Q: The target is the NETI protein from Bacillales, and the binder is a nanobody.

Target: MASYEEFLEEKSKIDELVEKGYRIGKVEENLSGAFVDFERPNEKKQSEKKQLHILNPDTRKYFSNLLIAQQKNK

Starting binder, numbered sequentially rather than by an antibody scheme: DVQLVESGGGLVQPGGSLRLSCAASGFTISSADMSWFRQAPGKEREFIGAIFWLIGFTYYADSEKGRFTISRDNSKNTLYLQMNSLRPEDTAVYYCAARDSRYSGSSPEYDYWGQGTLVTVSS

Predicted starting complex, target first:
């Protein structure tokens, strides 16, 4: 119950960035969770970057599958 | 008009299998988060699992892992629940539900519900 709501909250943050054109870049996983970098280019040829700290194990599965899907869309 | 219609319920013996369908109209299921719930007599409604819009990722409640599989067929605009190794405690009314996570954000509430389909597991 609480675990599902935590997953939905983290998933919502990820989905928002993807809809704004961000793609997953680097991922650093450790005992404190996963730090997931998101990047998109802007009009000035600079990279816009965001980072999310993901704690929920199901969210880790979610963004891993998203990363795989991201690489296949080429 | 958004509408969800479950079907496939019925009487089945313990150990049997059953596939439920949820036909959607008024929206495209691949643009929504879709879920299955069930409610046994005298009990609270129970979340079974979901399939999410963006990449079709599936999520299952801990209690239902291993026996139930959620899938969708976007060409038929239909959600499925495959149930195997059924037990008498699986007797319930099964509901499908939909939410548009792009507009609902992180809310766990579902905007649309079906009428339910009864599954009875009895020898």
């Amino acid at each position: 119950m609480a675990s599902y709501e935590e997953f939905l909250e983290e998933k919502s943050k990820i989905d928002e960035l993807v809809e704004k054109g961000y793609r997953i870049g680097k991922v650093e996983e450790n005992l404190s969770g996963a730090f997931v970098d998101f990047e998109r280019p802007n009009e000035k040829k600079q990279s816009e970057k965001k980072q999310l700290h993901i704690l929920n194990p199901d969210t880790r599965k979610y963004f891993s599958n998203l990363l795989i899907a991201q690489q296949k869309n080429k | 008009d958004v509408q969800l219609v479950e079907s496939g319920g019925g009487l089945v013996q313990p150990g049997g299998s059953l596939r439920l369908s949820c036909a959607a109209s008024g929206f495209t299921i691949s643009s929504a988060d879709m879920s299955w719930f069930r409610q046994a007599p005298g009990k609270e409604r129970e979340f079974i699992g979901a399939i999410f819009w963006l990449i079709g990722f599936t999520y299952y409640a801990d209690s239902e892992k291993g026996r139930f599989t959620i899938s969708r067929d976007n060409s038929k605009n239909t959600l499925y629940l495959q149930m195997n190794s059924l037990r008498p405690e699986d007797t319930a009314v099964y509901y499908c539900a939909a939410r548009d996570s792009r507009y609902s954000g992180s809310s766990p509430e579902y905007d649309y519900w079906g009428q339910g389909t009864l599954v009875t597991v009895s020898s």

A: All structures and binding outcomes here are a model's predictions, not assay measurements.

Q: How does the first trial, Y59M+G105L in the binder, fare?

A: It ranks worse than the starting design, which remains the template for further mutations. Y59 in CDR2 lies against target Y4, F7 and D58, while G105 in CDR3 grazes target S12. The variant cannot be placed reliably, and neither mutation can be blamed alone.

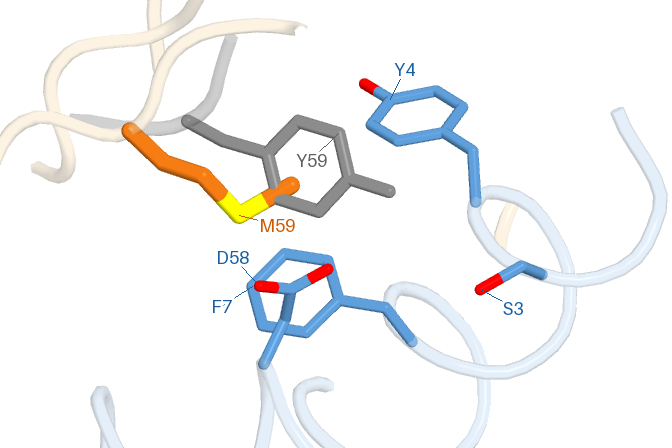
Binder Y59M, old side chain gray and new orange, with target Y4, F7 and D58 in blue. The close-ups each come from a single predicted structure, whose polar contacts are dashed; the text follows the consensus of the predictions, so the two can differ.

Q: What about I55V+G105E?

A: This pair is expected to hurt. I55 in CDR2 nestles against target Y62, N65 and L66. Valine may fill that space less well, while glutamate adds charge near target S12, but the pose is too uncertain to tell which matters.

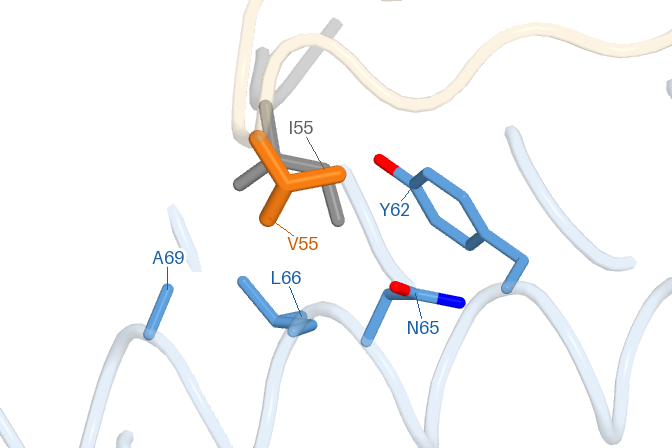
Binder I55V with target Y62, N65 and L66.

Q: And Y59A alone?

A: It ranks far worse, with no dependable pose. Alanine removes the ring that meets target Y4 and F7, suggesting that this aromatic patch needs substantial cover.

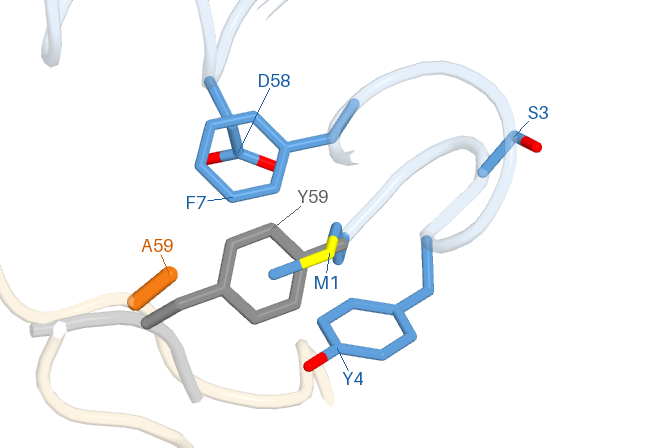
Binder Y59A with target Y4, F7 and D58.

Q: What does F52I do?

A: It is expected to hurt. F52 in CDR2 sits among Y4, F7, L8 and K11 on a target helix. The new contacts are uncertain, but branched isoleucine, though hydrophobic, probably fits there less well than a flat ring.

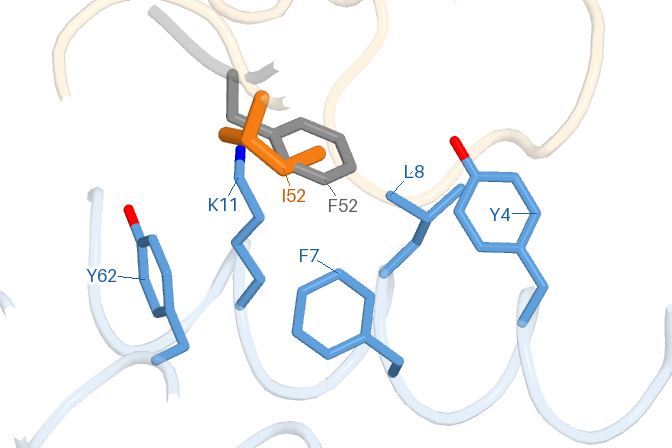
Binder F52I with target Y4, F7, L8 and K11.

Q: And F52Q?

A: Glutamine ranks far worse than the template and leaves the binder's placement unclear. A polar amide is presumably a poor partner for the target's two rings and leucine, giving up hydrophobicity as well as shape.

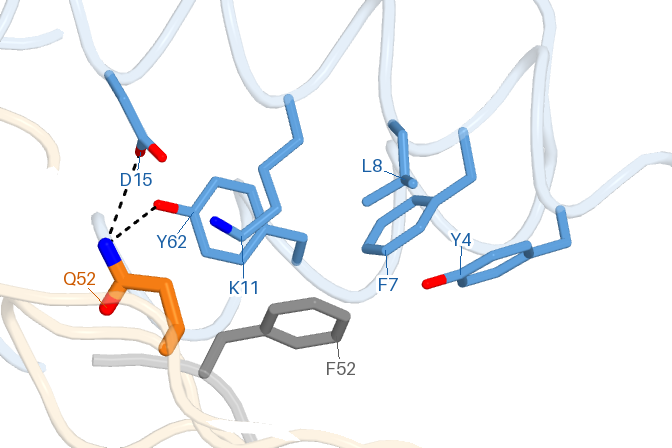
Binder F52Q with target Y4, F7, L8 and K11.

Q: How does L54N+Y59N compare?

A: It ranks far worse, without a trustworthy pose. Small polar side chains replace both the CDR2 leucine touching target V18 and the tyrosine covering target Y4 and F7. Lost nonpolar contact at either site could be responsible.

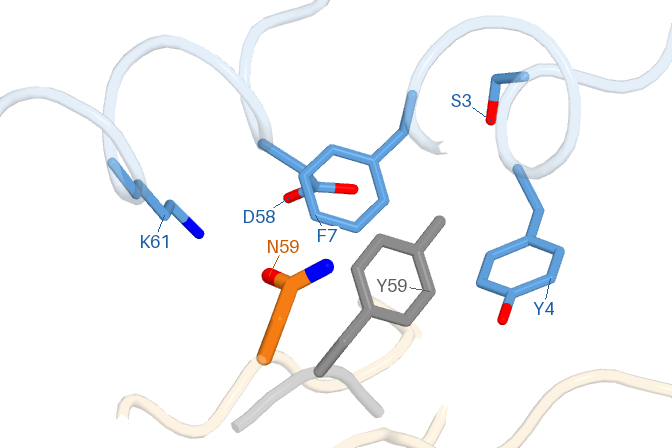
Binder Y59N with target Y4, F7 and D58.

Q: What happens with Y59V?

A: It ranks worse. Valine still reaches target Y4, F7 and D58, and binder A50 now meets target Y4. However, binder W53, L54 and F57 lose touch with target E19, V18 and N65, respectively. The shorter side chain may keep its contacts at the cost of shifting the loop.

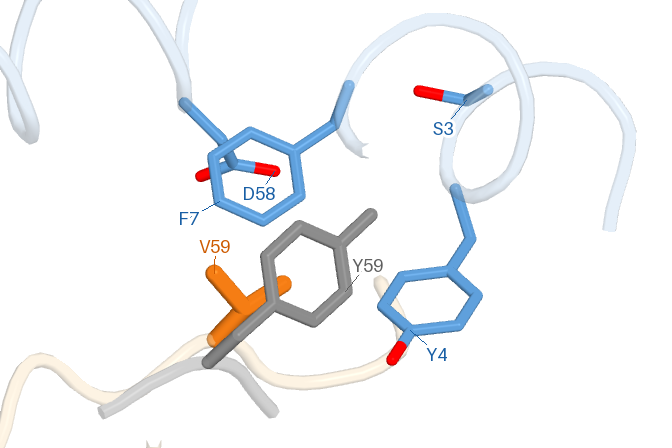
Binder Y59V with target Y4, F7 and D58.

Q: What about W53K?

A: The ranking is about the same, so the template stays. W53 in CDR2 rests against target E19, whereas lysine finds no steady partner despite its complementary charge. That tryptophan contact appears dispensable.

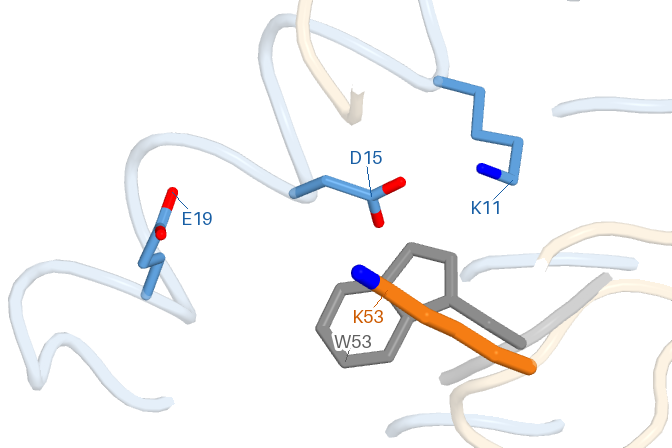
Binder W53K with target K11, D15 and E19.

Q: How does F57V fare?

A: It is expected to hurt. F57 in CDR2 spans target F7, K61, Y62 and N65, linking two helical stretches. Valine is probably too short to do so, though no reliable pose shows its contacts.

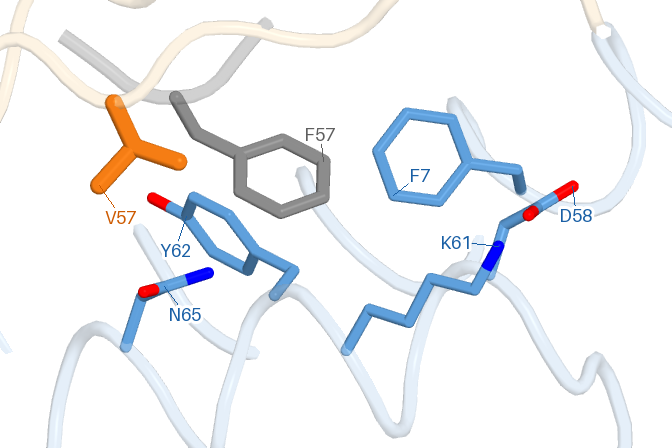
Binder F57V with target F7, K61, Y62 and N65.

Q: And Y110L, in CDR3?

A: It ranks roughly level and is not kept. Tyrosine's hydrogen bond to target Y4 disappears, and leucine makes no lasting contact, so that bond seems to contribute little.

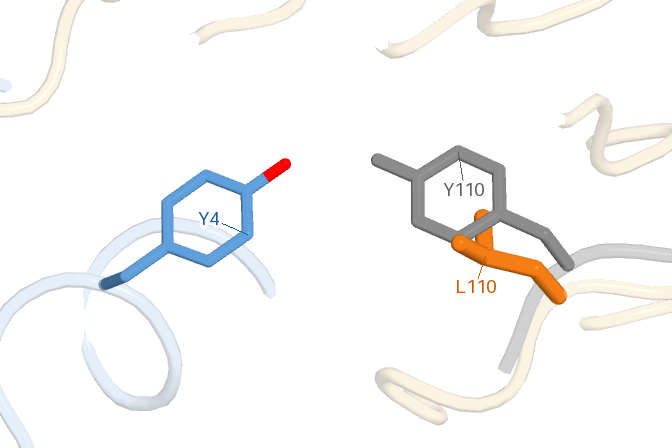
Binder Y110L with target Y4.

Q: What does F52Y do?

A: It ranks far worse, with no clear placement. Tyrosine adds only a hydroxyl to the ring lying among target Y4, F7, L8 and K11. The site may lack either room or a hydrogen-bonding partner for that group.

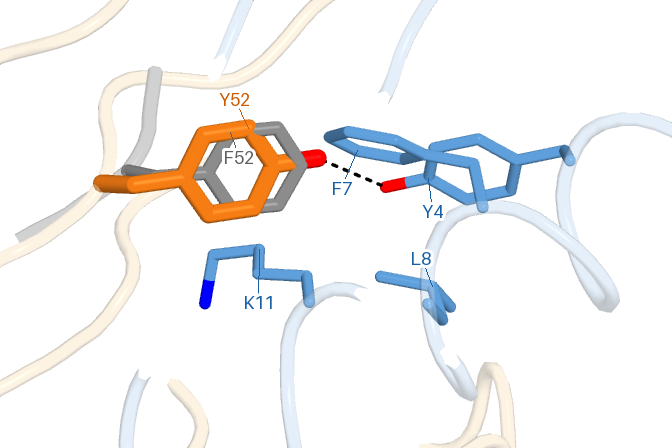
Binder F52Y with target Y4, F7, L8 and K11.

Q: How about F57G+S107Y?

A: The pair ranks worse. Glycine removes the ring between target F7 and Y62 and may loosen CDR2, while tyrosine adds bulk where S107 in CDR3 skims target L8. The pose is uncertain, and their effects cannot be separated.

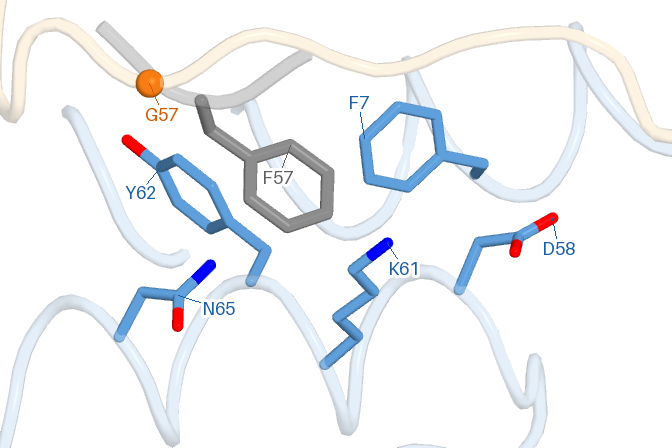
Binder F57G with target F7, K61, Y62 and N65.

Q: And F57S+Y110L?

A: Together they are expected to hurt, and no convincing pose emerges. Since Y110L alone changes little, the likelier cause is serine's inability to replace the ring against target F7, K61, Y62 and N65.

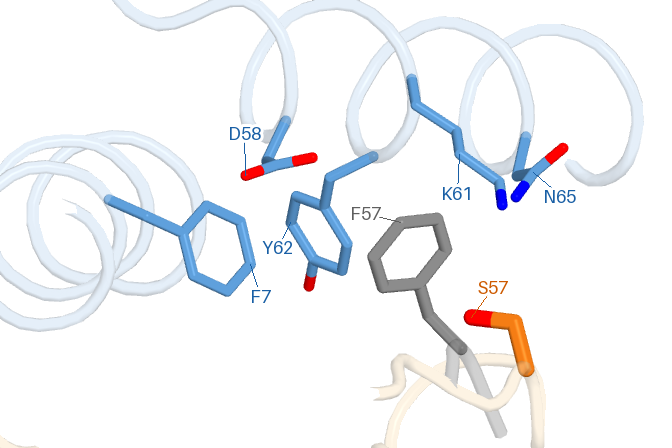
Binder F57S with target F7, K61, Y62 and N65.

Q: What comes of A50F+L54R?

A: This variant ranks far worse. A50 in CDR2 only brushes target Y4, and phenylalanine might crowd that spot. Arginine puts a charge where leucine meets the target's hydrophobic V18. With the placement unresolved, either explanation remains possible.

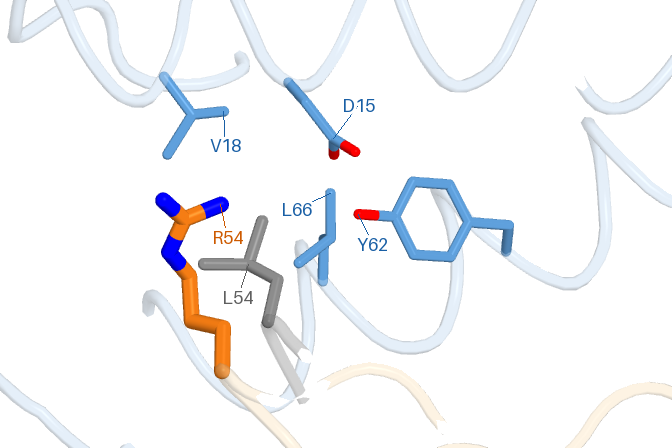
Binder L54R with target D15, V18, Y62 and L66.

Q: What about Y59S?

A: It is expected to hurt a great deal. Its contacts are uncertain, but serine, like alanine, is probably too small to cover target Y4 and F7. Valine's milder penalty fits a need for nonpolar bulk here.

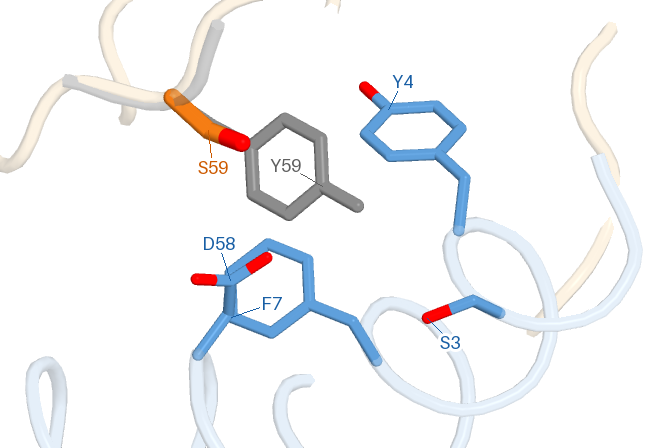
Binder Y59S with target Y4, F7 and D58.

Q: How does R99K+S101G, in CDR3, fare?

A: It ranks better and becomes the template. Previously, R99 grazes target L8, and S101 grazes target K11 and D15; neither replacement touches the target steadily. Binder S106 gains contact with target L8, but binder D33 loses its salt bridge to target K11, and binder W53 and L54 part from target E19 and V18. These contacts do not explain the gain, though glycine may let the loop bend more comfortably.

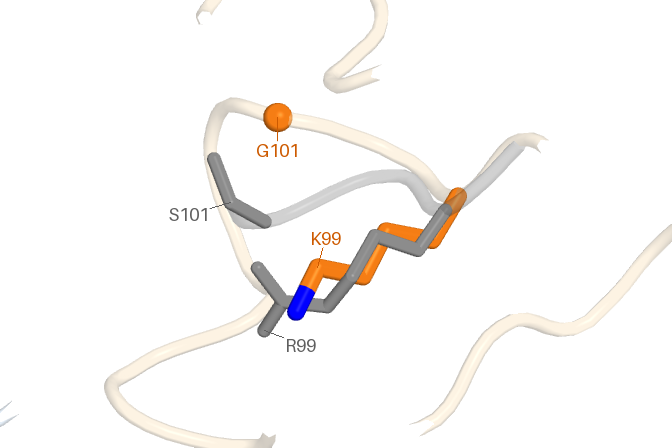
Binder R99K+S101G, with the old binder laid onto the new pose and no target residue close enough to draw.

Q: What does F57Y+G101S do on that template?

A: It ranks worse, so neither mutation is kept. Y57 retains the ring's contacts with target F7, K61 and Y62 and adds N65, which F57 no longer reaches in this template. S101 lightly touches target E19, the salt bridge from binder D33 to target K11 returns, and binder S106 leaves target L8. This trial alone cannot assign the penalty.

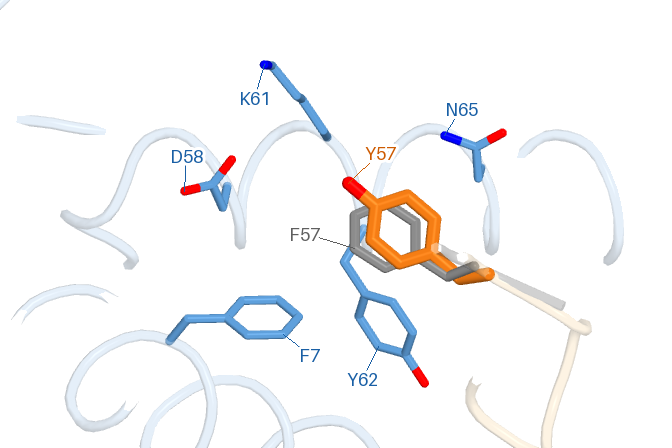
Binder F57Y with target F7, K61, Y62 and N65.

Q: And I29S+F57I?

A: The pair ranks far worse and has no reliable pose. Isoleucine replaces the flat ring against target F7, K61 and Y62. I29 in CDR1 has no steady target contact, but serine there might disturb the binder's own packing, so both could contribute.

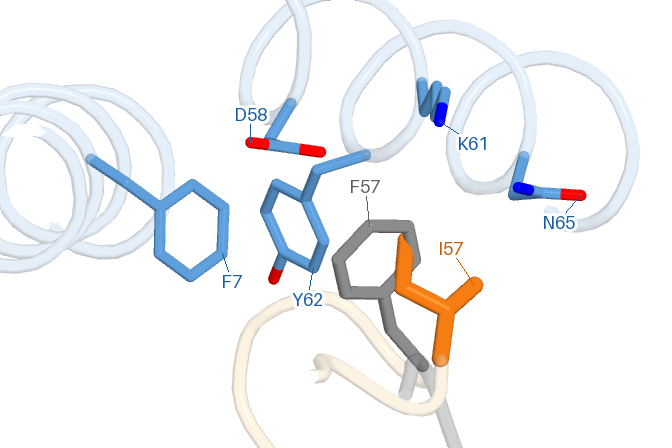
Binder F57I, laid onto the earlier design's pose, with target F7, K61, Y62 and N65.

Q: What about F57Y alone?

A: It is expected to help and is kept. Tyrosine preserves contact with target F7, K61 and Y62 and extends to N65, whose polar amide may suit the hydroxyl. Binder W53 regains target E19 and binder L54 meets target D15 and V18, while binder S106 loses target L8. Because F57Y+G101S ranks worse against the same template, glycine appears preferable at 101, at least alongside Y57.

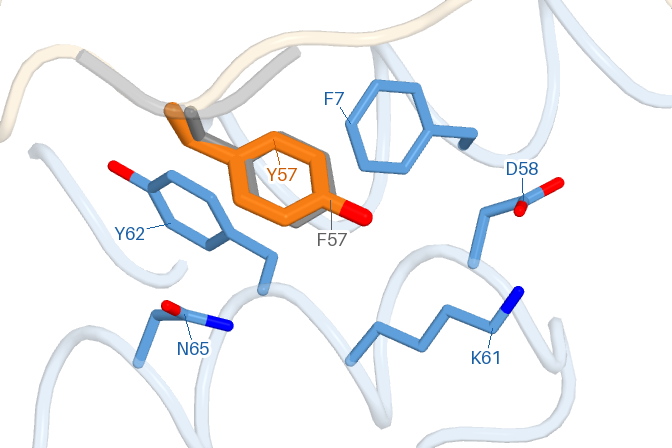
Binder F57Y with target F7, K61, Y62 and N65.

Q: Which design is best overall?

A: The one carrying F57Y+R99K+S101G. It ranks far better than the start, and its predicted interface is moderately confident.

Final binder: DVQLVESGGGLVQPGGSLRLSCAASGFTISSADMSWFRQAPGKEREFIGAIFWLIGYTYYADSEKGRFTISRDNSKNTLYLQMNSLRPEDTAVYYCAAKDGRYSGSSPEYDYWGQGTLVTVSS

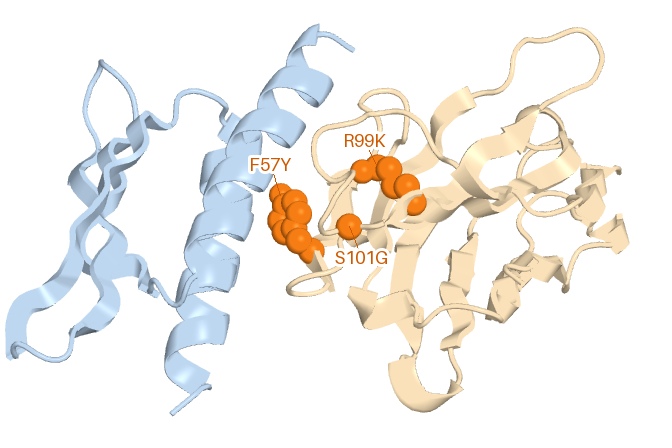
The final complex, target pale blue and binder pale orange, with side chains that differ from the start as orange spheres.

Q: What does this target want from a binder?

A: The predictions favor three CDR2 aromatics against the target's helices: phenylalanine at 52 on target Y4, F7, L8 and K11; tyrosine at 57 on target F7, K61, Y62 and N65; and tyrosine at 59 on target Y4, F7 and D58.

Hydrophobic binder residues F47, L54 and I55 surround this core, although no trial isolates their contributions. In CDR3, the predictions favor G101, accompanied by K99, whose own effect is unknown. In the final model, binder R102 also forms a salt bridge with target E19, and binder P108 rests on target E5. Binder positions 53 and 110 each tolerate the replacement tried.

The changes to avoid are trading any of the three core rings for a smaller or nonaromatic side chain, and adding a hydroxyl at 52, even though the same addition is expected to help at 57.